# Substitutions in a nanobody against a DUF5615 protein

The target is a DUF5615 domain-containing protein from Actinomycetes: MRLLLDEMYPRRLAEQLRAEGHDVVAVVELPDLVGREDAEVARWAREHGRVVVTENVVDYAPLDVDEHAGLLLVNARRWPRTPSGLPRLLTAPCSWLEARAGGDDSSERGTGLVQWLQEPPRR

The starting binder is a nanobody (VHH): EVQVVESGGGLVQPGGSLRLSCAASGFTEDPDYLFIGWYRQAPGNQHERVAIIGMDGDTGYPDSVKGRFTISRDNAKNTGYLQMNSLKSEDTAVYYCATTLRSPGRSREEYWGQGTQVTVSS

A model of the two together, with the target as the first chain:
Amino acid sequence: MRLLLDEMYPRRLAEQLRAEGHDVVAVVELPDLVGREDAEVARWAREHGRVVVTENVVDYAPLDVDEHAGLLLVNARRWPRTPSGLPRLLTAPCSWLEARAGGDDSSERGTGLVQWLQEPPRR
Amino acid sequence: EVQVVESGGGLVQPGGSLRLSCAASGFTEDPDYLFIGWYRQAPGNQHERVAIIGMDGDTGYPDSVKGRFTISRDNAKNTGYLQMNSLKSEDTAVYYCATTLRSPGRSREEYWGQGTQVTVSS
């Protein structure tokens, strides 16, 4: 699973997810995407096979499945970008990616699946 | 009402420097200030982005100004700055500040100032 972190996420989050072995880049790391319209970001993500991780449900959820390569929607109240919230953001995407890595039948053949970020399984 | 106001333009000789300021005000909520960007437009041309800075201080510049222009921001004052050094005649343009922001549950919004003239003449 390859991710693109939308503009509200810091470069440091992408760096930390990559340090854990995940294929993640952030919009703020990509000169061609910084400051671009949401549809342009989604189109770029589609062309590069990346799932967009975003809090911007209003602008991304209405996009057609052909306009992106998947969306991982984040509830900002459940997943705040505060110092206390960032560790959860590091853990949850990694667990989500690991769960996906174990299944090769995927829900779709690389299509525009739309999902909400979930809590990782607890013990 | 959200307002974006530029200042600091003027007439300068080639090789000179100017510092532009961009002040944003009038917010009724506590939005995320995602980006502050500086754009320029010479007569007959489209806007060209010359600098952008994100919430965490990541910056971007086109090759035409890289190494000469420096963008910065002061989030406590809702103000962005563009330090322009080694100015050339081709830098002559109206410079605009744009602030990109998003409030929770709202669409992404972009607000533009009215522009400030920068003239570089020999």
């Amino acid at each position: 699973m390859r991710l693109l972190l939308d503009e509200m996420y810091p470069r440091r989050l992408a760096e930390q997810l990559r340090a854990e072995g995940h294929d993640v880049v952030a919009v703020v790391e990509l000169p061609d995407l910084v400051g671009r319209e949401d549809a342009e970001v989604a189109r770029w993500a589609r062309e590069h096979g990346r799932v967009v991780v975003t809090e911007n449900v209003v602008d991304y959820a209405p996009l057609d499945v052909d306009e992106h390569a998947g969306l991982l929607l984040v509830n900002a109240r459940r997943w705040p970008r505060t110092p206390s919230g960032l560790p959860r953001l590091l853990t949850a995407p990694c667990s989500w990616l690991e769960a996906r890595a174990g299944g090769d039948d995927s829900s779709e053949r690389g299509t525009g699946l739309v999902q909400w970020l979930q809590e990782p399984p607890r013990r | 009402e959200v307002q974006v106001v530029e200042s600091g333009g003027g007439l300068v000789q080639p090789g000179g420097s100017l510092r532009l300021s961009c002040a944003a005000s009038g917010f009724t909520e506590d939005p995320d200030y995602l980006f502050i960007g500086w754009y320029r437009q010479a007569p007959g041309n489209q806007h060209e982005r010359v600098a952008i800075i994100g919430m965490d201080g990541d910056t971007g510049y086109p090759d035409s100004v890289k190494g000469r222009f420096t963008i910065s921001r002061d989030n406590a004052k809702n103000t962005g700055y563009l330090q322009m050094n080694s100015l050339k005649s081709e830098d002559t343009a109206v410079y605009y500040c744009a602030t990109t922001l998003r409030s929770p549950g709202r669409s992404r919004e972009e607000y533009w100032g009215q522009g400030t003239q920068v003239t570089v003449s020999s």

The target site combines acidic residues (E7, E55, D59), nonpolar ones (M8, P10, V28, P31, V34) and the basic R11 and R81. Numbering is sequential along each chain, with no antibody scheme.

All structures and effects on binding are computed estimates, with no experimental test behind them. Each variant is compared with its parent, the best design so far.

## S to R at position 107

Binder S107, in CDR3, hydrogen-bonds to target D59. What does arginine do here?

Predicted affinity is about the same, so the parent stays. R107 forms a salt bridge with D59, but binder R108 loses a hydrogen bond to the target's G35 backbone, perhaps offsetting the gain.

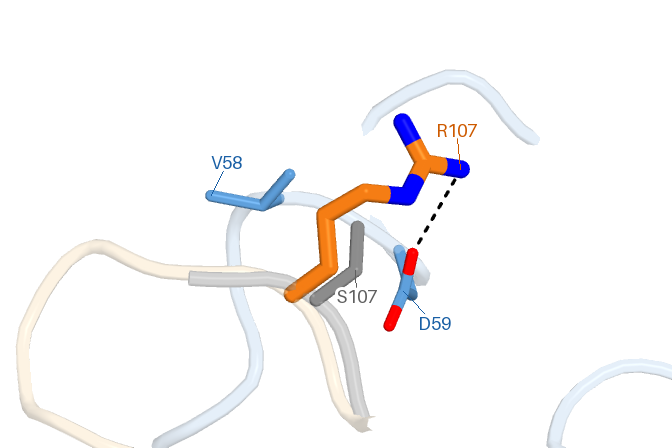
S to R at position 107, with the old side chain gray, the new one orange, and target V58 and D59 blue. Only one of the repeated predictions is pictured each time, with dashes for its possible hydrogen bonds; only those that persist from model to model count as bonds in the text.

## Y to W at position 33

Binder Y33, in CDR1, has no stable contact with the target. Does a larger ring matter?

The calculation disfavors it in this parent. The variant cannot be placed reliably on the target, and the contacts offer no explanation.

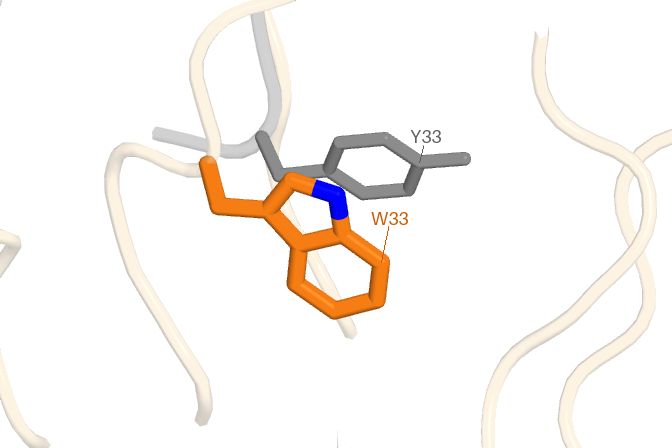
Y to W at position 33, with no target residue close enough to draw.

## R to Y at position 106

Binder R106, in CDR3, only grazes target N56 and V58. How does tyrosine fare?

Predicted affinity is lower, and the binding geometry is uncertain. The arginine may matter more than its light contacts suggest.

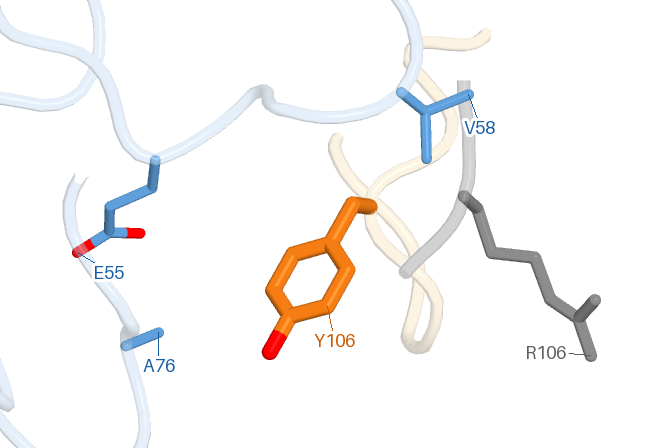
R to Y at position 106, overlaid on the parent's pose, with target E55, V58 and A76.

## S to N at position 107

What if asparagine replaces binder S107, the hydrogen-bond partner of target D59?

The variant is predicted to bind more weakly, with no dependable pose. Size alone is an unlikely cause, since the larger arginine is tolerated.

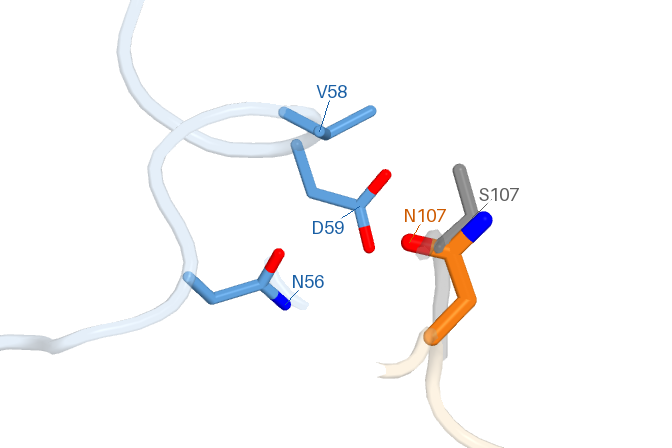
S to N at position 107, with target N56, V58 and D59.

## R to S at position 106, R to Y at position 108

Binder R106 brushes target N56 and V58, while R108 forms a salt bridge with target E7 and backbone-mediated hydrogen bonds with G35 and D59. What follows from replacing both?

The predicted effect is negative, and the new contacts are unresolved. Losing positive charge beside an acidic surface may be responsible, but the two substitutions cannot be separated.

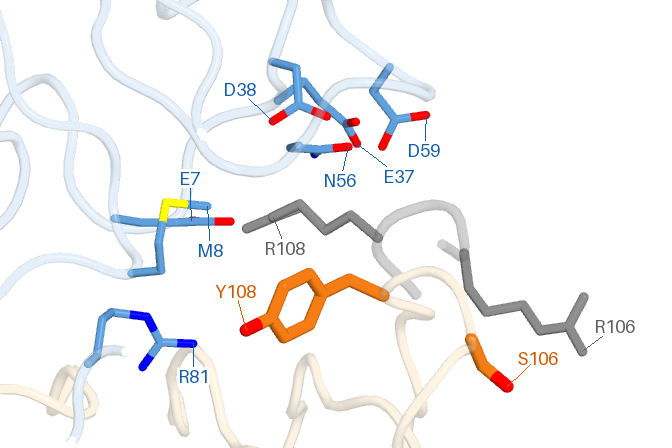
R to S at position 106 and R to Y at position 108, overlaid on the parent's pose, with target residues including E7, N56 and D59.

## D to E at position 32

Binder D32, in CDR1, forms a salt bridge with target R81 and lies near the like-charged E55. What does a longer acid do?

It is predicted to diminish binding. No reliable pose emerges, though the extra length might misalign the salt bridge or increase repulsion from E55.

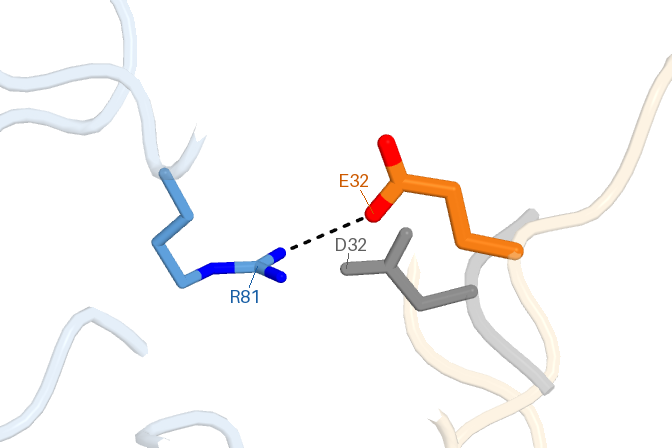
D to E at position 32, with target R81.

## F to S at position 35, T to A at position 59

Binder F35, in CDR1, rests against target E7, V28, V34 and G35, while T59, in CDR2, makes no lasting contact. How do smaller residues compare?

The pair is disfavored by the calculation, and its placement is unclear. Lost aromatic packing is a plausible cause, although neither substitution is tested alone.

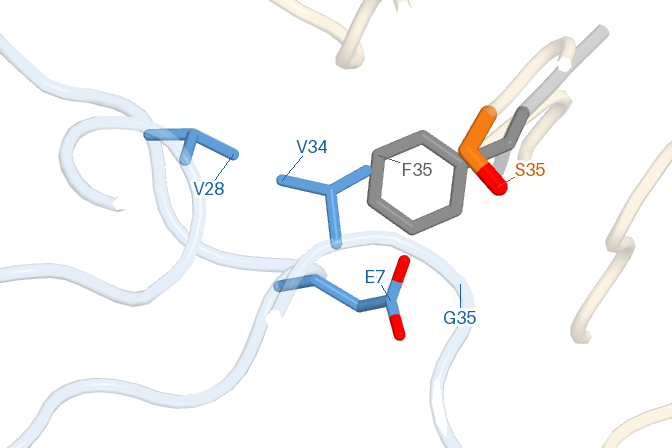
F to S at position 35, with target E7, V28, V34 and G35.

## R to K at position 102

Binder R102, in CDR3, forms a salt bridge with target E55 and lies against N56. What happens with lysine?

Predicted affinity is lower, without a trustworthy pose. Lysine keeps the charge, so arginine's reach or its flat, hydrogen-bonding guanidinium group probably matters.

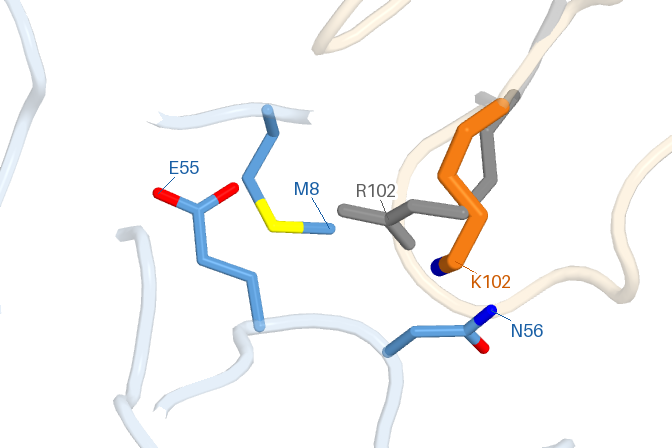
R to K at position 102, overlaid on the parent's pose, with target M8, E55 and N56.

## G to Y at position 60, S to R at position 107

Binder G60, in CDR2, has no regular target partner, and S107 hydrogen-bonds to target D59. What does changing them together do?

This variant is predicted to bind more tightly and becomes the parent. Y60 covers target P31 and V34 and hydrogen-bonds to the V28 backbone. R107 meets target V58 and forms a salt bridge with D59, and binder D32 is no longer close to target E55.

Since R107 alone makes little difference, the gain probably comes from the tyrosine ring covering nonpolar surface, alone or in concert with the arginine.

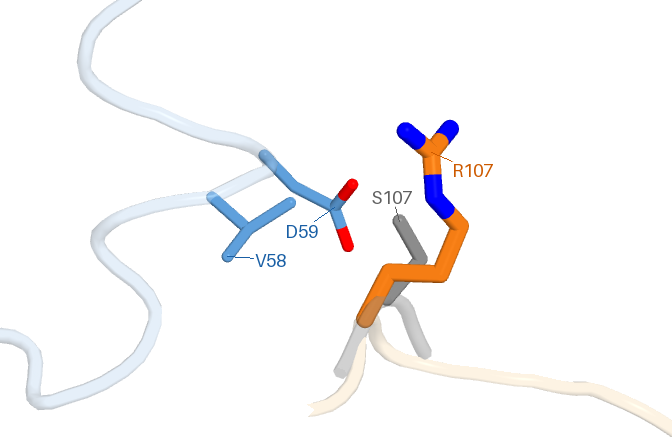
S to R at position 107, with target V58 and D59.

## P to S at position 31

The binder's own P31, in CDR1, makes no sustained target contact. Does serine change anything?

The predicted effect is positive, and S31 is carried forward. It gains no steady partner, and binder R107 loses its packing against target V58, so contacts do not explain the result. Removing proline's backbone constraint may let the loop settle differently.

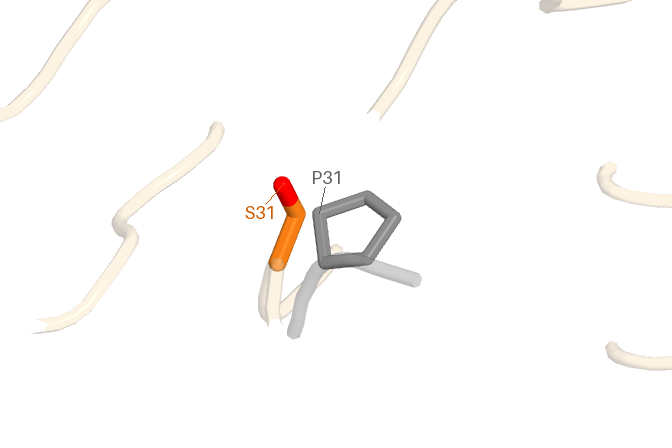
P to S at position 31, with no target residue near enough to show.

## R to V at position 106

Binder R106 still skims target N56 and V58. What about a short, branched residue?

Predicted affinity is much lower. Valine skims the same residues, but binder R102 loses its packing and salt bridge with target E55. This suggests that R106 helps hold CDR3 in position.

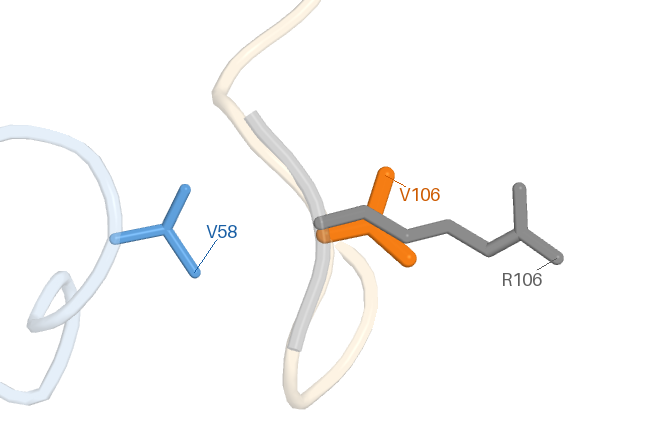
R to V at position 106, with target V58.

## R to K at positions 102 and 107

Binder R102 touches target M8 and N56 and pairs with E55, while R107 pairs with D59. How do lysines compare at these salt bridges?

The calculation strongly disfavors them and leaves the pose unsettled. This fits the earlier result for K102, but the contribution of K107 is unknown.

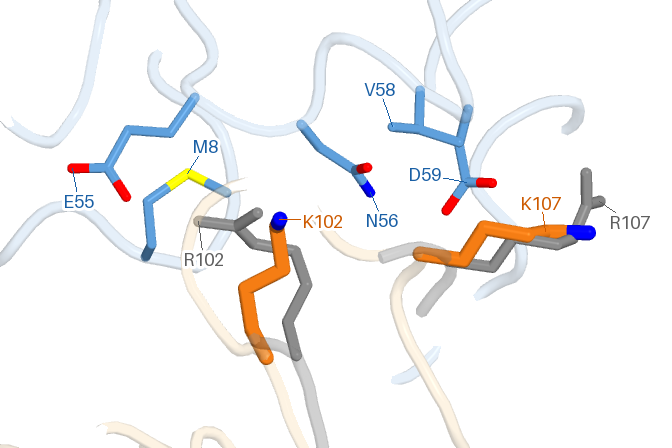
R to K at positions 102 and 107, with target M8, E55, N56, V58 and D59.

## M to W at position 55, R to Y at position 108

Binder M55, in CDR2, sits against target M8. Binder R108 pairs with target E7 and makes backbone-mediated hydrogen bonds with R36 and D59. What do aromatic replacements do?

The variant is predicted to bind far more weakly, with no clear placement. Crowding near M8 or losing the E7 salt bridge could each contribute.

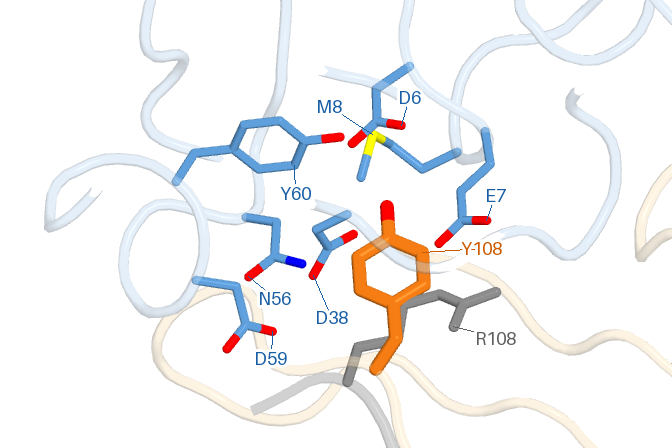
R to Y at position 108, overlaid on the parent's pose, with target residues including E7, M8, D38 and D59.

## Y to W at position 33, alongside S31, Y60 and R107

Binder Y33 still lacks a stable target contact. How does tryptophan fare in the present parent?

Here it is predicted to boost binding, and it is kept. W33 finds no steady partner either. Binder R102 is no longer near the like-charged target R81, and it loses packing against E55 while keeping that salt bridge. The effect is probably indirect and depends on the intervening substitutions, perhaps the nearby S31.

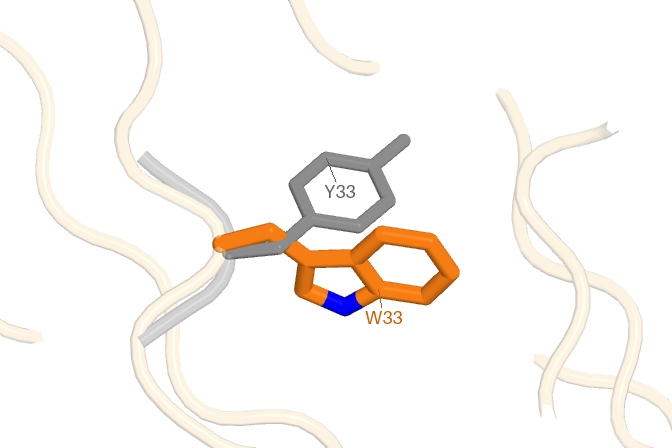
Y to W at position 33, with no target residue within drawing range.

## L to A at position 34

Binder L34, in CDR1, nestles against target E7 and M8. What is the effect of trimming it?

Predicted affinity is far lower, and no convincing pose remains. Alanine is probably too short to fill the same space.

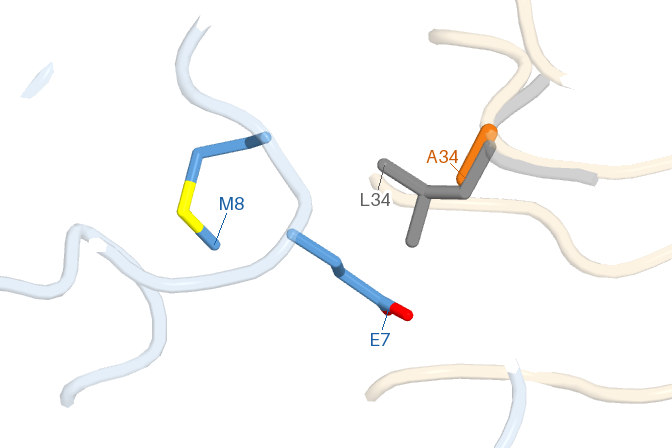
L to A at position 34, with target E7 and M8.

## Y to V at position 60, R to S at position 106

Binder Y60 contacts target P31, V34 and the V28 backbone, while R106 lightly meets target N56 and V58. What if both shrink?

The predicted effect is strongly negative. V60 keeps the nonpolar contacts but loses the hydrogen bond, and S106 has no lasting contact. Binder M55 and R107 lose packing against target M8 and D59, respectively, although binder D58 gains packing against target R11 and R108 regains its bond to the target's G35 backbone. Either substitution could be responsible.

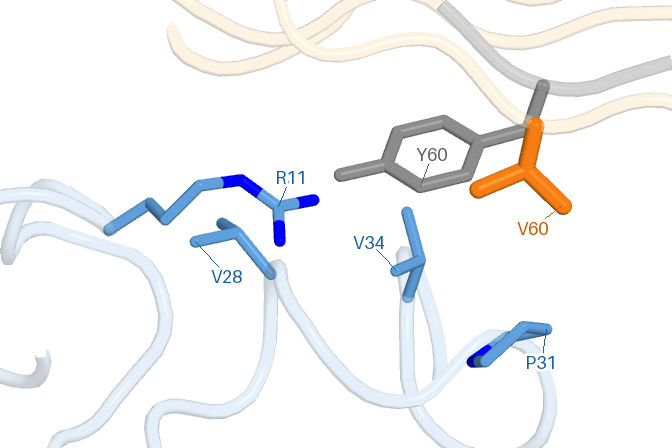
Y to V at position 60, with target R11, V28, P31 and V34.

## The resulting design

The best design overall is: EVQVVESGGGLVQPGGSLRLSCAASGFTEDSDWLFIGWYRQAPGNQHERVAIIGMDGDTYYPDSVKGRFTISRDNAKNTGYLQMNSLKSEDTAVYYCATTLRSPGRRREEYWGQGTQVTVSS

It carries P to S at position 31, Y to W at position 33, G to Y at position 60 and S to R at position 107. Its predicted affinity is much higher than that of the starting design, with moderate confidence in the modeled interface.

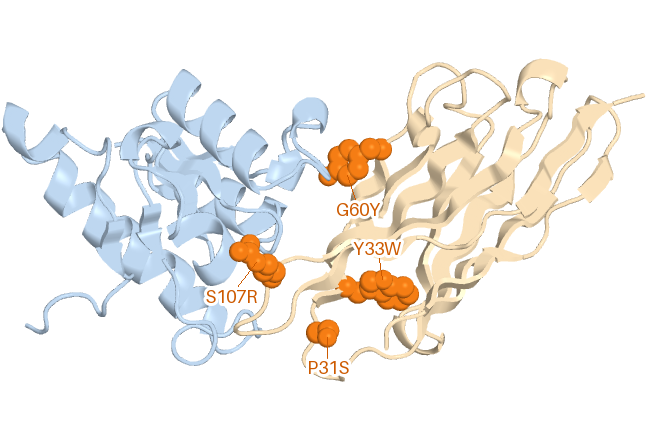
The final complex, with the target pale blue, the binder pale orange and the substituted side chains as orange spheres.

## What does this target want from a binder?

The predictions favor arginines facing the target's acids: binder R102 at E55, R108 at E7 and R107 at D59, although R107 brings no gain alone. They also favor a short acid at position 32, opposite target R81. Binder D58 pairs with target R11 but is never varied.

For packing, the favored design has L34 against target E7 and M8, an aromatic F35 against V34 and G35, and Y60, whose ring covers target P31 and V34 and which also bonds to the V28 backbone. The evidence for binder positions 35, 60 and 108 comes only from paired substitutions.

Residues with little direct contact count too. The calculation prefers binder R106 and S31, and prefers W33 only in the later parent. It disfavors lysine at 102, glutamate at 32, asparagine at 107, alanine at 34 and every variant that removes R106 or R108.